The target was the cellobiose-specific PTS system IIA component from Secundilactobacillus: MTDDEQHVAMQLILAAGDVKKLAFEGIDLAKKGDIQAAKANFTAAQKRLGEGHQAQSDYIRDHVDSDDGPSLLMVHAQDHLSMAMTTIELGRELVEVYAQMAKQKYL

The starting design was a 77-residue minibinder: SKLSKKEKKKREERKKLYTEFYKEFRKEAEKEKEQFYNSLPEDMENKEELKKLIEKYFDEFLKQLEEKLEEFLKKLQ

A model of the two together, with the target as the first chain:
Amino acid sequence: MTDDEQHVAMQLILAAGDVKKLAFEGIDLAKKGDIQAAKANFTAAQKRLGEGHQAQSDYIRDHVDSDDGPSLLMVHAQDHLSMAMTTIELGRELVEVYAQMAKQKYL
Amino acid sequence: SKLSKKEKKKREERKKLYTEFYKEFRKEAEKEKEQFYNSLPEDMENKEELKKLIEKYFDEFLKQLEEKLEEFLKKLQ
């Protein structure tokens, strides 16, 4: 495993952690009735996820002449990003549930 | 043929590392699943339906992860 691969793997893990934090902060905002702020948090979470994907894509481009498969650490880091995608998907559903509840309260 | 002592030790360390990664990641996924459950509205009418969706997402994710673990362990045999 190269120093570049280890660095990128850590960037992916950190990005996934940031996505999770933003997502659950967004859910808390939705619980408090601030649906606009909740949606802004998920926009930020999506952007952070995209930065993780970009770092991964840049690594692959810079190592296209390698016949080696990804290291175990890189596979683990990619799994964290995949879970972060699930976190965003489920979190957005919860924000929508709270948004619908807010509409019903006024009707 | 015979793998060197260094190569056998390196292979066993990789098996242990990935197994430990999987175990810790599974614990993290279970914690996040519980965090989603605790985030559901208290008086939600379709609460059980949404719990099933959460369970399905995490179960499918963990199944894929377990299959990747098995494939990596086969490569190290």

The site was a largely helical face of the target, where hydrophobic residues such as F24, L72, M83, L90 and V97 lay among polar and charged ones, including K20, H76, D79 and E89. The binder met it with two helices and their connecting loop. Structures and outcomes alike were computed predictions, not laboratory measurements. Each mutant was made from and compared with the working design, the best so far, which was initially the starting sequence.

## Mutant 1

The edit was E to K at position 32, in binder helix 1. The glutamate touched target K20, F24, M83 and T87, forming a salt bridge with K20 and a hydrogen bond to T87. The computed verdict was a large loss, and the edit was discarded. The mutant could not be placed reliably on the target, so its contacts were unknown. Repulsion between the new lysine and target K20 was a plausible cause.

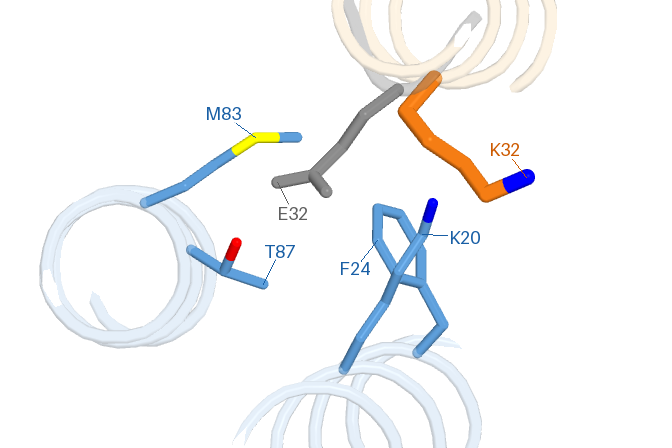
E to K at binder position 32, overlaid on the earlier pose, with the old side chain gray, the new one orange and target K20, F24, M83 and T87 blue. In every panel, a dashed line is a polar contact in that particular model; the text counts only contacts that most of the models share.

## Mutant 2

The edit was L to F at position 65, in binder helix 2, where leucine rested against target D79. The change left predicted affinity about the same and was not kept. Phenylalanine touched the same aspartate, suggesting that the larger ring found no additional hydrophobic surface to cover.

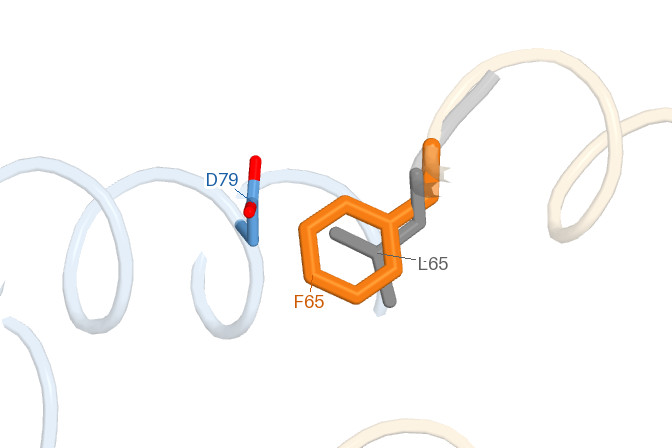
L to F at binder position 65, with target D79.

## Mutant 3

The edit was K to E at position 68, in binder helix 2, where lysine formed a salt bridge with target D79. For predicted binding, this was neither a gain nor a loss, and lysine stayed. Glutamate made no lasting target contact, while binder F58 picked up target M83. The salt bridge appeared dispensable, at least with another charged residue in place.

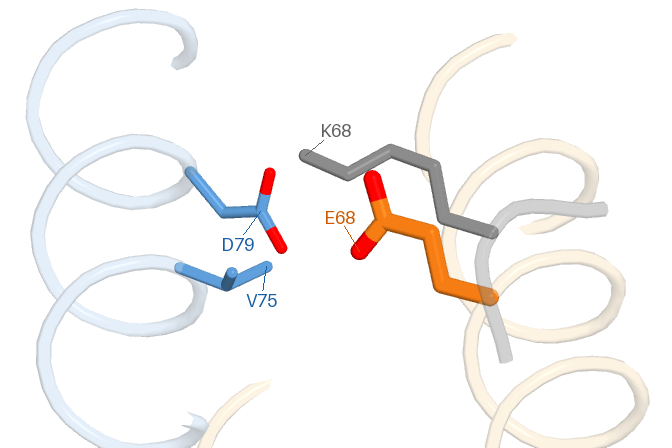
K to E at binder position 68, with target V75 and D79.

## Mutant 4

The edit was L to Y at position 69, in binder helix 2, where leucine had no consistent contact with the target. The mutant was a stronger predicted binder and became the working design.

Tyrosine made no consistent target contact either. Elsewhere, binder L50 gained contact with target V97 and binder L53 with target L90, while binder M44 replaced P41 against target M101. The benefit was probably indirect, perhaps through a shift in how the two binder helices sat together, although the contacts did not establish a mechanism.

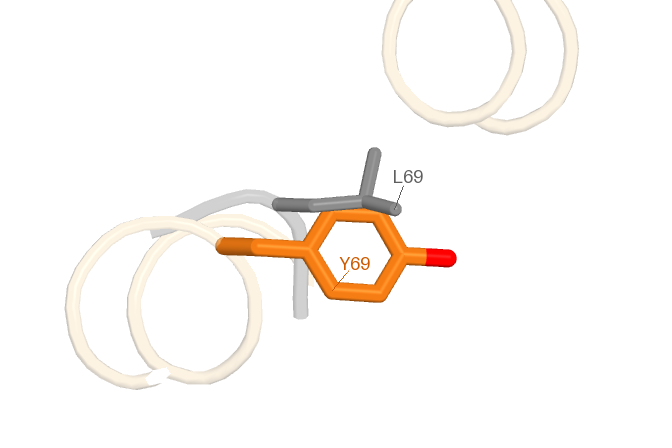
L to Y at binder position 69, with no target residue near enough to draw.

## Mutant 5

The edit was I to T at position 54, in binder helix 2, where isoleucine lay against target L90. The binder was predicted to bind about as well as before, and the edit was not kept. Threonine still reached target L90, and binder N46 gained target V97. Threonine shares isoleucine's branching near the backbone and offers a methyl group, which may have sufficed here.

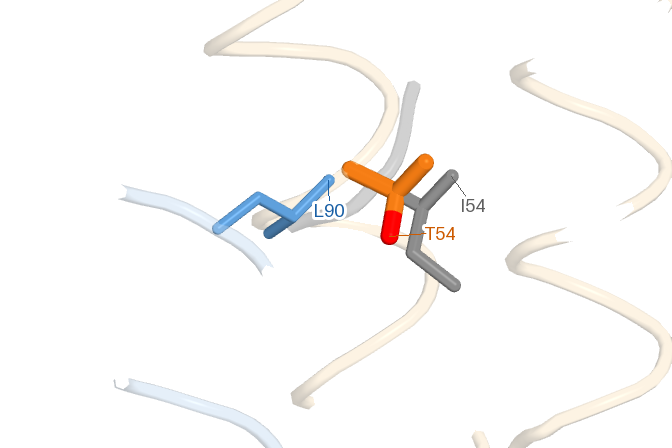
I to T at binder position 54, with target L90.

## Mutant 6

The edit was K to I at position 68, replacing the binder lysine paired with target D79. With isoleucine in place, the binder fell far below the working design in the predictions, and lysine was retained. Isoleucine had no stable target contact, although binder F36 gained target G91.

Loss of the salt bridge alone was an unlikely explanation, since glutamate had also removed it without penalty. The position may instead have favored a flexible, charged side chain over a branched hydrophobic one. The comparison was imperfect, because glutamate had been tried before binder Y69 was present.

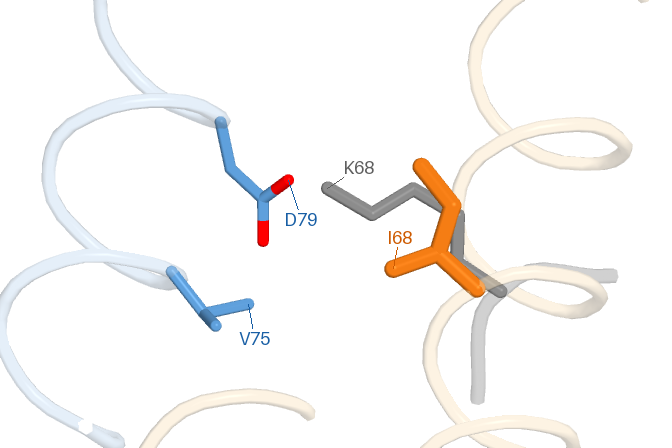
K to I at binder position 68, with target V75 and D79.

## Mutant 7

The edit was K to G at position 47, early in binder helix 2, where lysine made no sustained target contact. The computed verdict was neutral, leaving the working design unchanged. Glycine also stayed clear of the target, while binder P41 and N46 gained target M101 and V97, respectively. The side chain at this position seemed to contribute little to the interface.

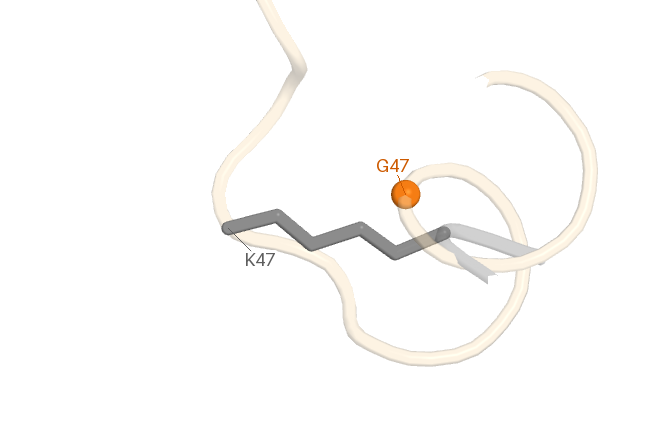
K to G at binder position 47, with no target residue near enough to draw.

## Mutant 8

The edit was Y to H at position 57, in binder helix 2. Tyrosine lay across target T86, E89, L90 and E93 and hydrogen-bonded to E93. The change decreased predicted affinity and was dropped. Histidine kept only target L90, and binder L53 lost its contact with that residue. The smaller ring probably could not span the patch or reach target E93.

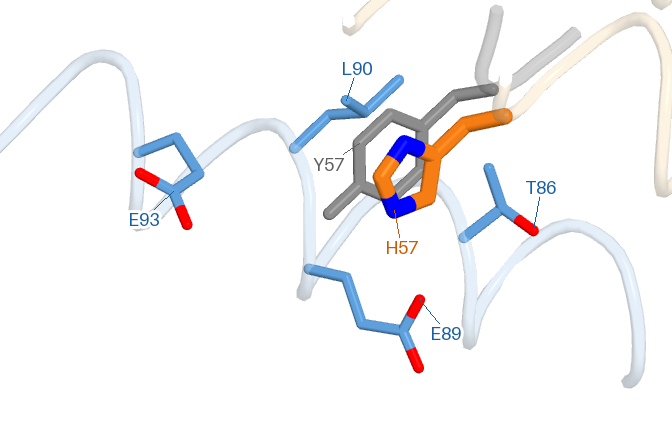
Y to H at binder position 57, with target T86, E89, L90 and E93.

## Mutant 9

The edit was Y to N at position 57, replacing the same binder tyrosine that bonded to target E93. In modelled binding, this was a step backward, and tyrosine stayed. Asparagine touched only target L90, which binder L53 again lost. An ability to form hydrogen bonds was apparently insufficient without tyrosine's length and broad face.

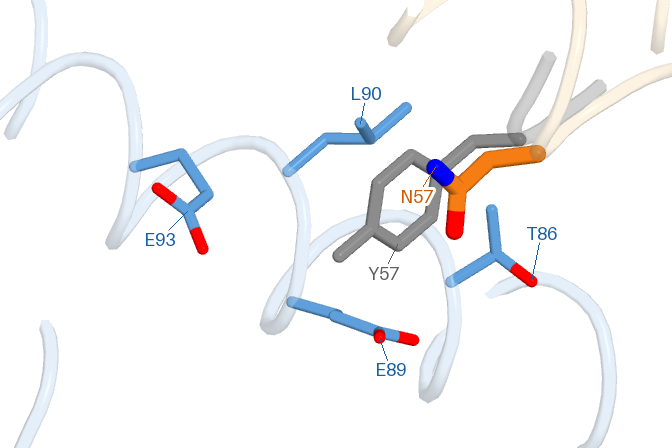
Y to N at binder position 57, with target T86, E89, L90 and E93.

## Mutant 10

The edit was Y to M at position 57, again removing the binder ring that covered target T86, E89, L90 and E93. The mutant was a weaker predicted binder and was set aside. Methionine reached target E89 and L90 only. All three replacements thus gave up target T86 and E93, suggesting that tyrosine's value lay in its reach, its hydrogen bond or both.

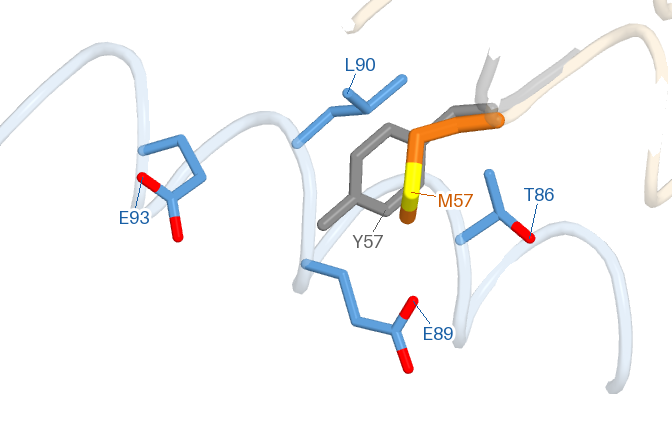
Y to M at binder position 57, with target T86, E89, L90 and E93.

## Mutant 11

The edit was F to S at position 36, in binder helix 1, where phenylalanine nestled among target F24, I27, T87, L90 and L94. The binder was predicted to bind far worse, and the edit was discarded. Serine only grazed target F24 and L90, and the distant binder F72 shifted from target L72 to V75. A small polar side chain probably left this mostly hydrophobic pocket unfilled.

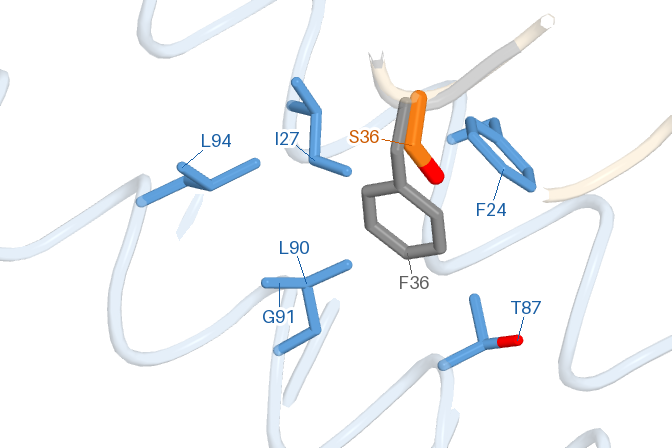
F to S at binder position 36, with target F24, I27, T87, L90, G91 and L94.

## Mutant 12

The edit was R to F at position 14, in binder helix 1, where arginine only brushed target L72. With phenylalanine in place, the binder was predicted to underperform the working design, so arginine stayed. The ring settled against target L72, but binder F72 lost that leucine and binder F25 lost target H76. The new contact may have come at the expense of existing ones.

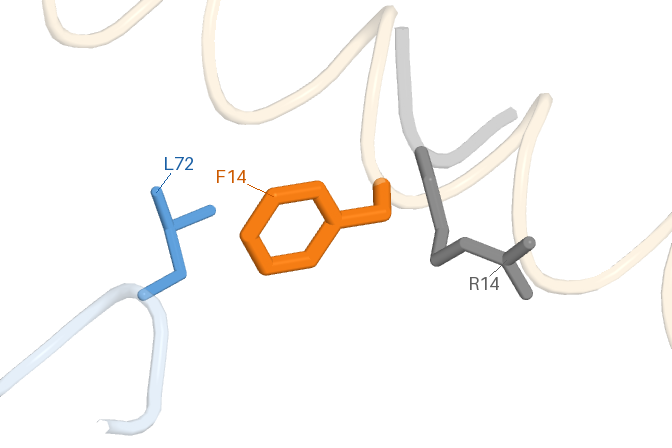
R to F at binder position 14, with target L72.

## Mutant 13

The edit was F to W at position 36, replacing the binder ring seated among target F24, I27, T87, L90 and L94. The computed verdict was a large loss, and phenylalanine was retained. Tryptophan kept those neighbors and added target G91, but packing was lost between binder E32 and target T87, and between binder L53 and target L90. The bulkier ring may have pushed the surfaces apart. Together with the serine result, this suggested a pocket closely matched to phenylalanine.

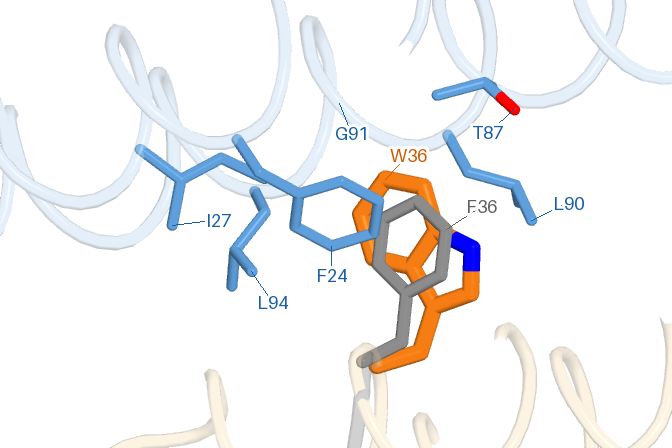
F to W at binder position 36, with target F24, I27, T87, L90, G91 and L94.

## Mutant 14

The edit was E to V at position 32. In the working design, this binder glutamate touched target K20, F24, M83 and T87 and hydrogen-bonded to T87. The change did not appreciably alter predicted affinity and was not adopted. Valine kept target K20, F24 and M83, while binder E28 formed a salt bridge with target K20, possibly offsetting the lost hydrogen bond. An acid therefore seemed optional here, and the earlier lysine penalty more likely reflected the added positive charge.

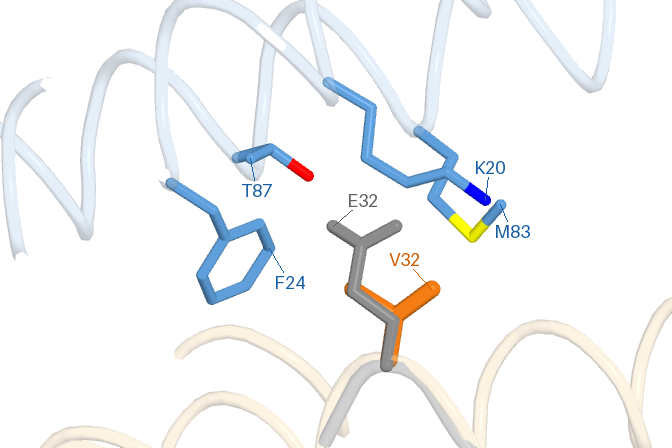
E to V at binder position 32, with target K20, F24, M83 and T87.

## Mutant 15

The edit was L to I at position 53, in binder helix 2, where leucine leaned on target L90 and E93. For predicted binding, this was a setback, and leucine stayed. Isoleucine scarcely reached either residue. Because the two side chains are isomers, shape was the likely cause, with isoleucine's branch sitting closer to the backbone.

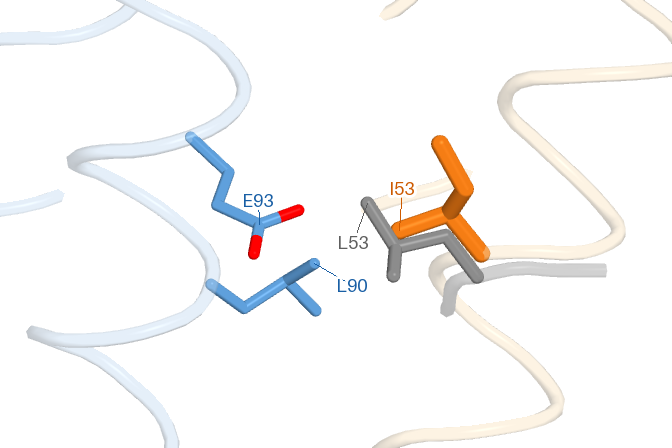
L to I at binder position 53, with target L90 and E93.

## Mutant 16

The edit was L to Y at position 40, in the binder loop, where leucine lightly touched target L94 and Y98. The mutant was a weaker predicted binder and was not kept. Tyrosine pressed against target L94, while binder F36 lost that residue and gained target G91. The added ring may have nudged binder F36 from its preferred seat.

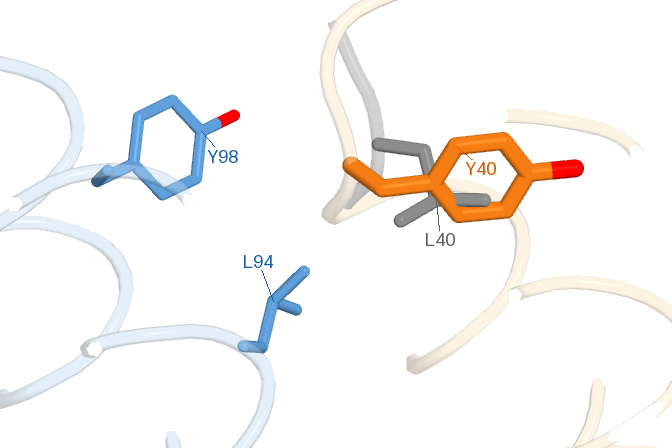
L to Y at binder position 40, with target L94 and Y98.

## Mutant 17

The edit was F to D at position 21, in binder helix 1, where phenylalanine lay against target L72 and H76. The binder was predicted to bind better, and the edit was carried forward.

Aspartate kept both neighbors and added a hydrogen bond to target H76. It also sat near the like-charged target D79, and binder L17, F25 and E32 lost packing against target L72, H76 and T87, respectively. Providing a polar partner for the histidine plausibly outweighed these costs.

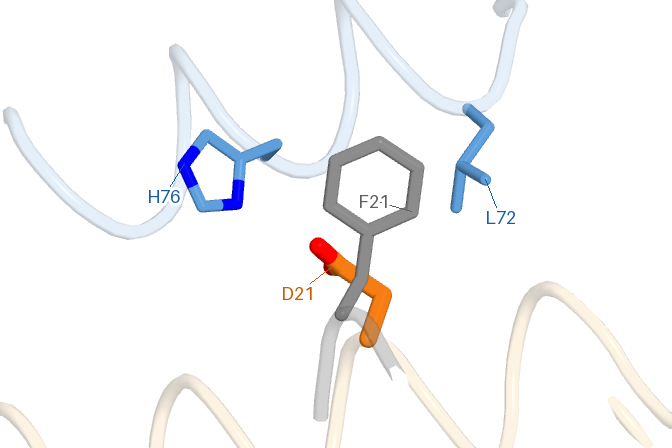
F to D at binder position 21, with target L72 and H76.

## Resulting design

The best design overall was: SKLSKKEKKKREERKKLYTEDYKEFRKEAEKEKEQFYNSLPEDMENKEELKKLIEKYFDEFLKQLEEKYEEFLKKLQ

It combined L to Y at position 69 with F to D at position 21. In the predictions it ranked far above the starting design, and its interface was modelled with confidence.

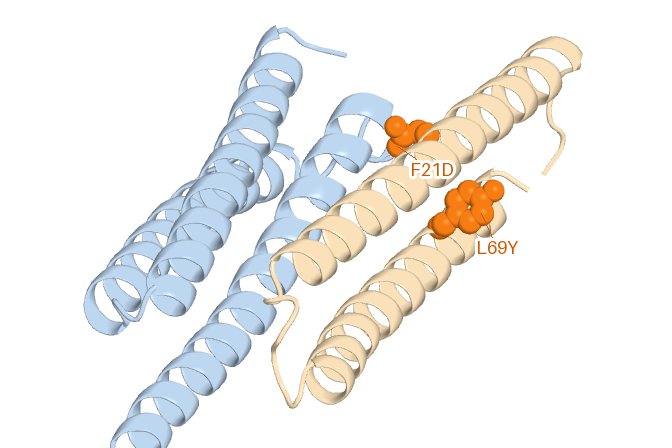
The final complex, with the target pale blue, the binder pale orange and the edited binder side chains D21 and Y69 as orange spheres.

## What the predictions favored

The predictions favored an interface built around two binder aromatics: phenylalanine at position 36, fitted among target F24, I27, T87, L90 and L94, and tyrosine at position 57, reaching from target T86 to E93. Binder leucine at position 53 supported them against target L90. Elsewhere on the binder, aspartate was preferred at position 21, beside target H76, and tyrosine at position 69, apparently for an indirect effect. Binder position 32 accepted glutamate or valine, position 68 accepted either charge, and positions 47, 54 and 65 each tolerated the one replacement tried.

The predictions disfavored serine or tryptophan at binder position 36, smaller side chains at 57, lysine at 32 near target K20, and isoleucine at 53 or 68. They also disfavored the aromatic rings tried at binder positions 14 and 40, where new contacts came with the loss of established ones.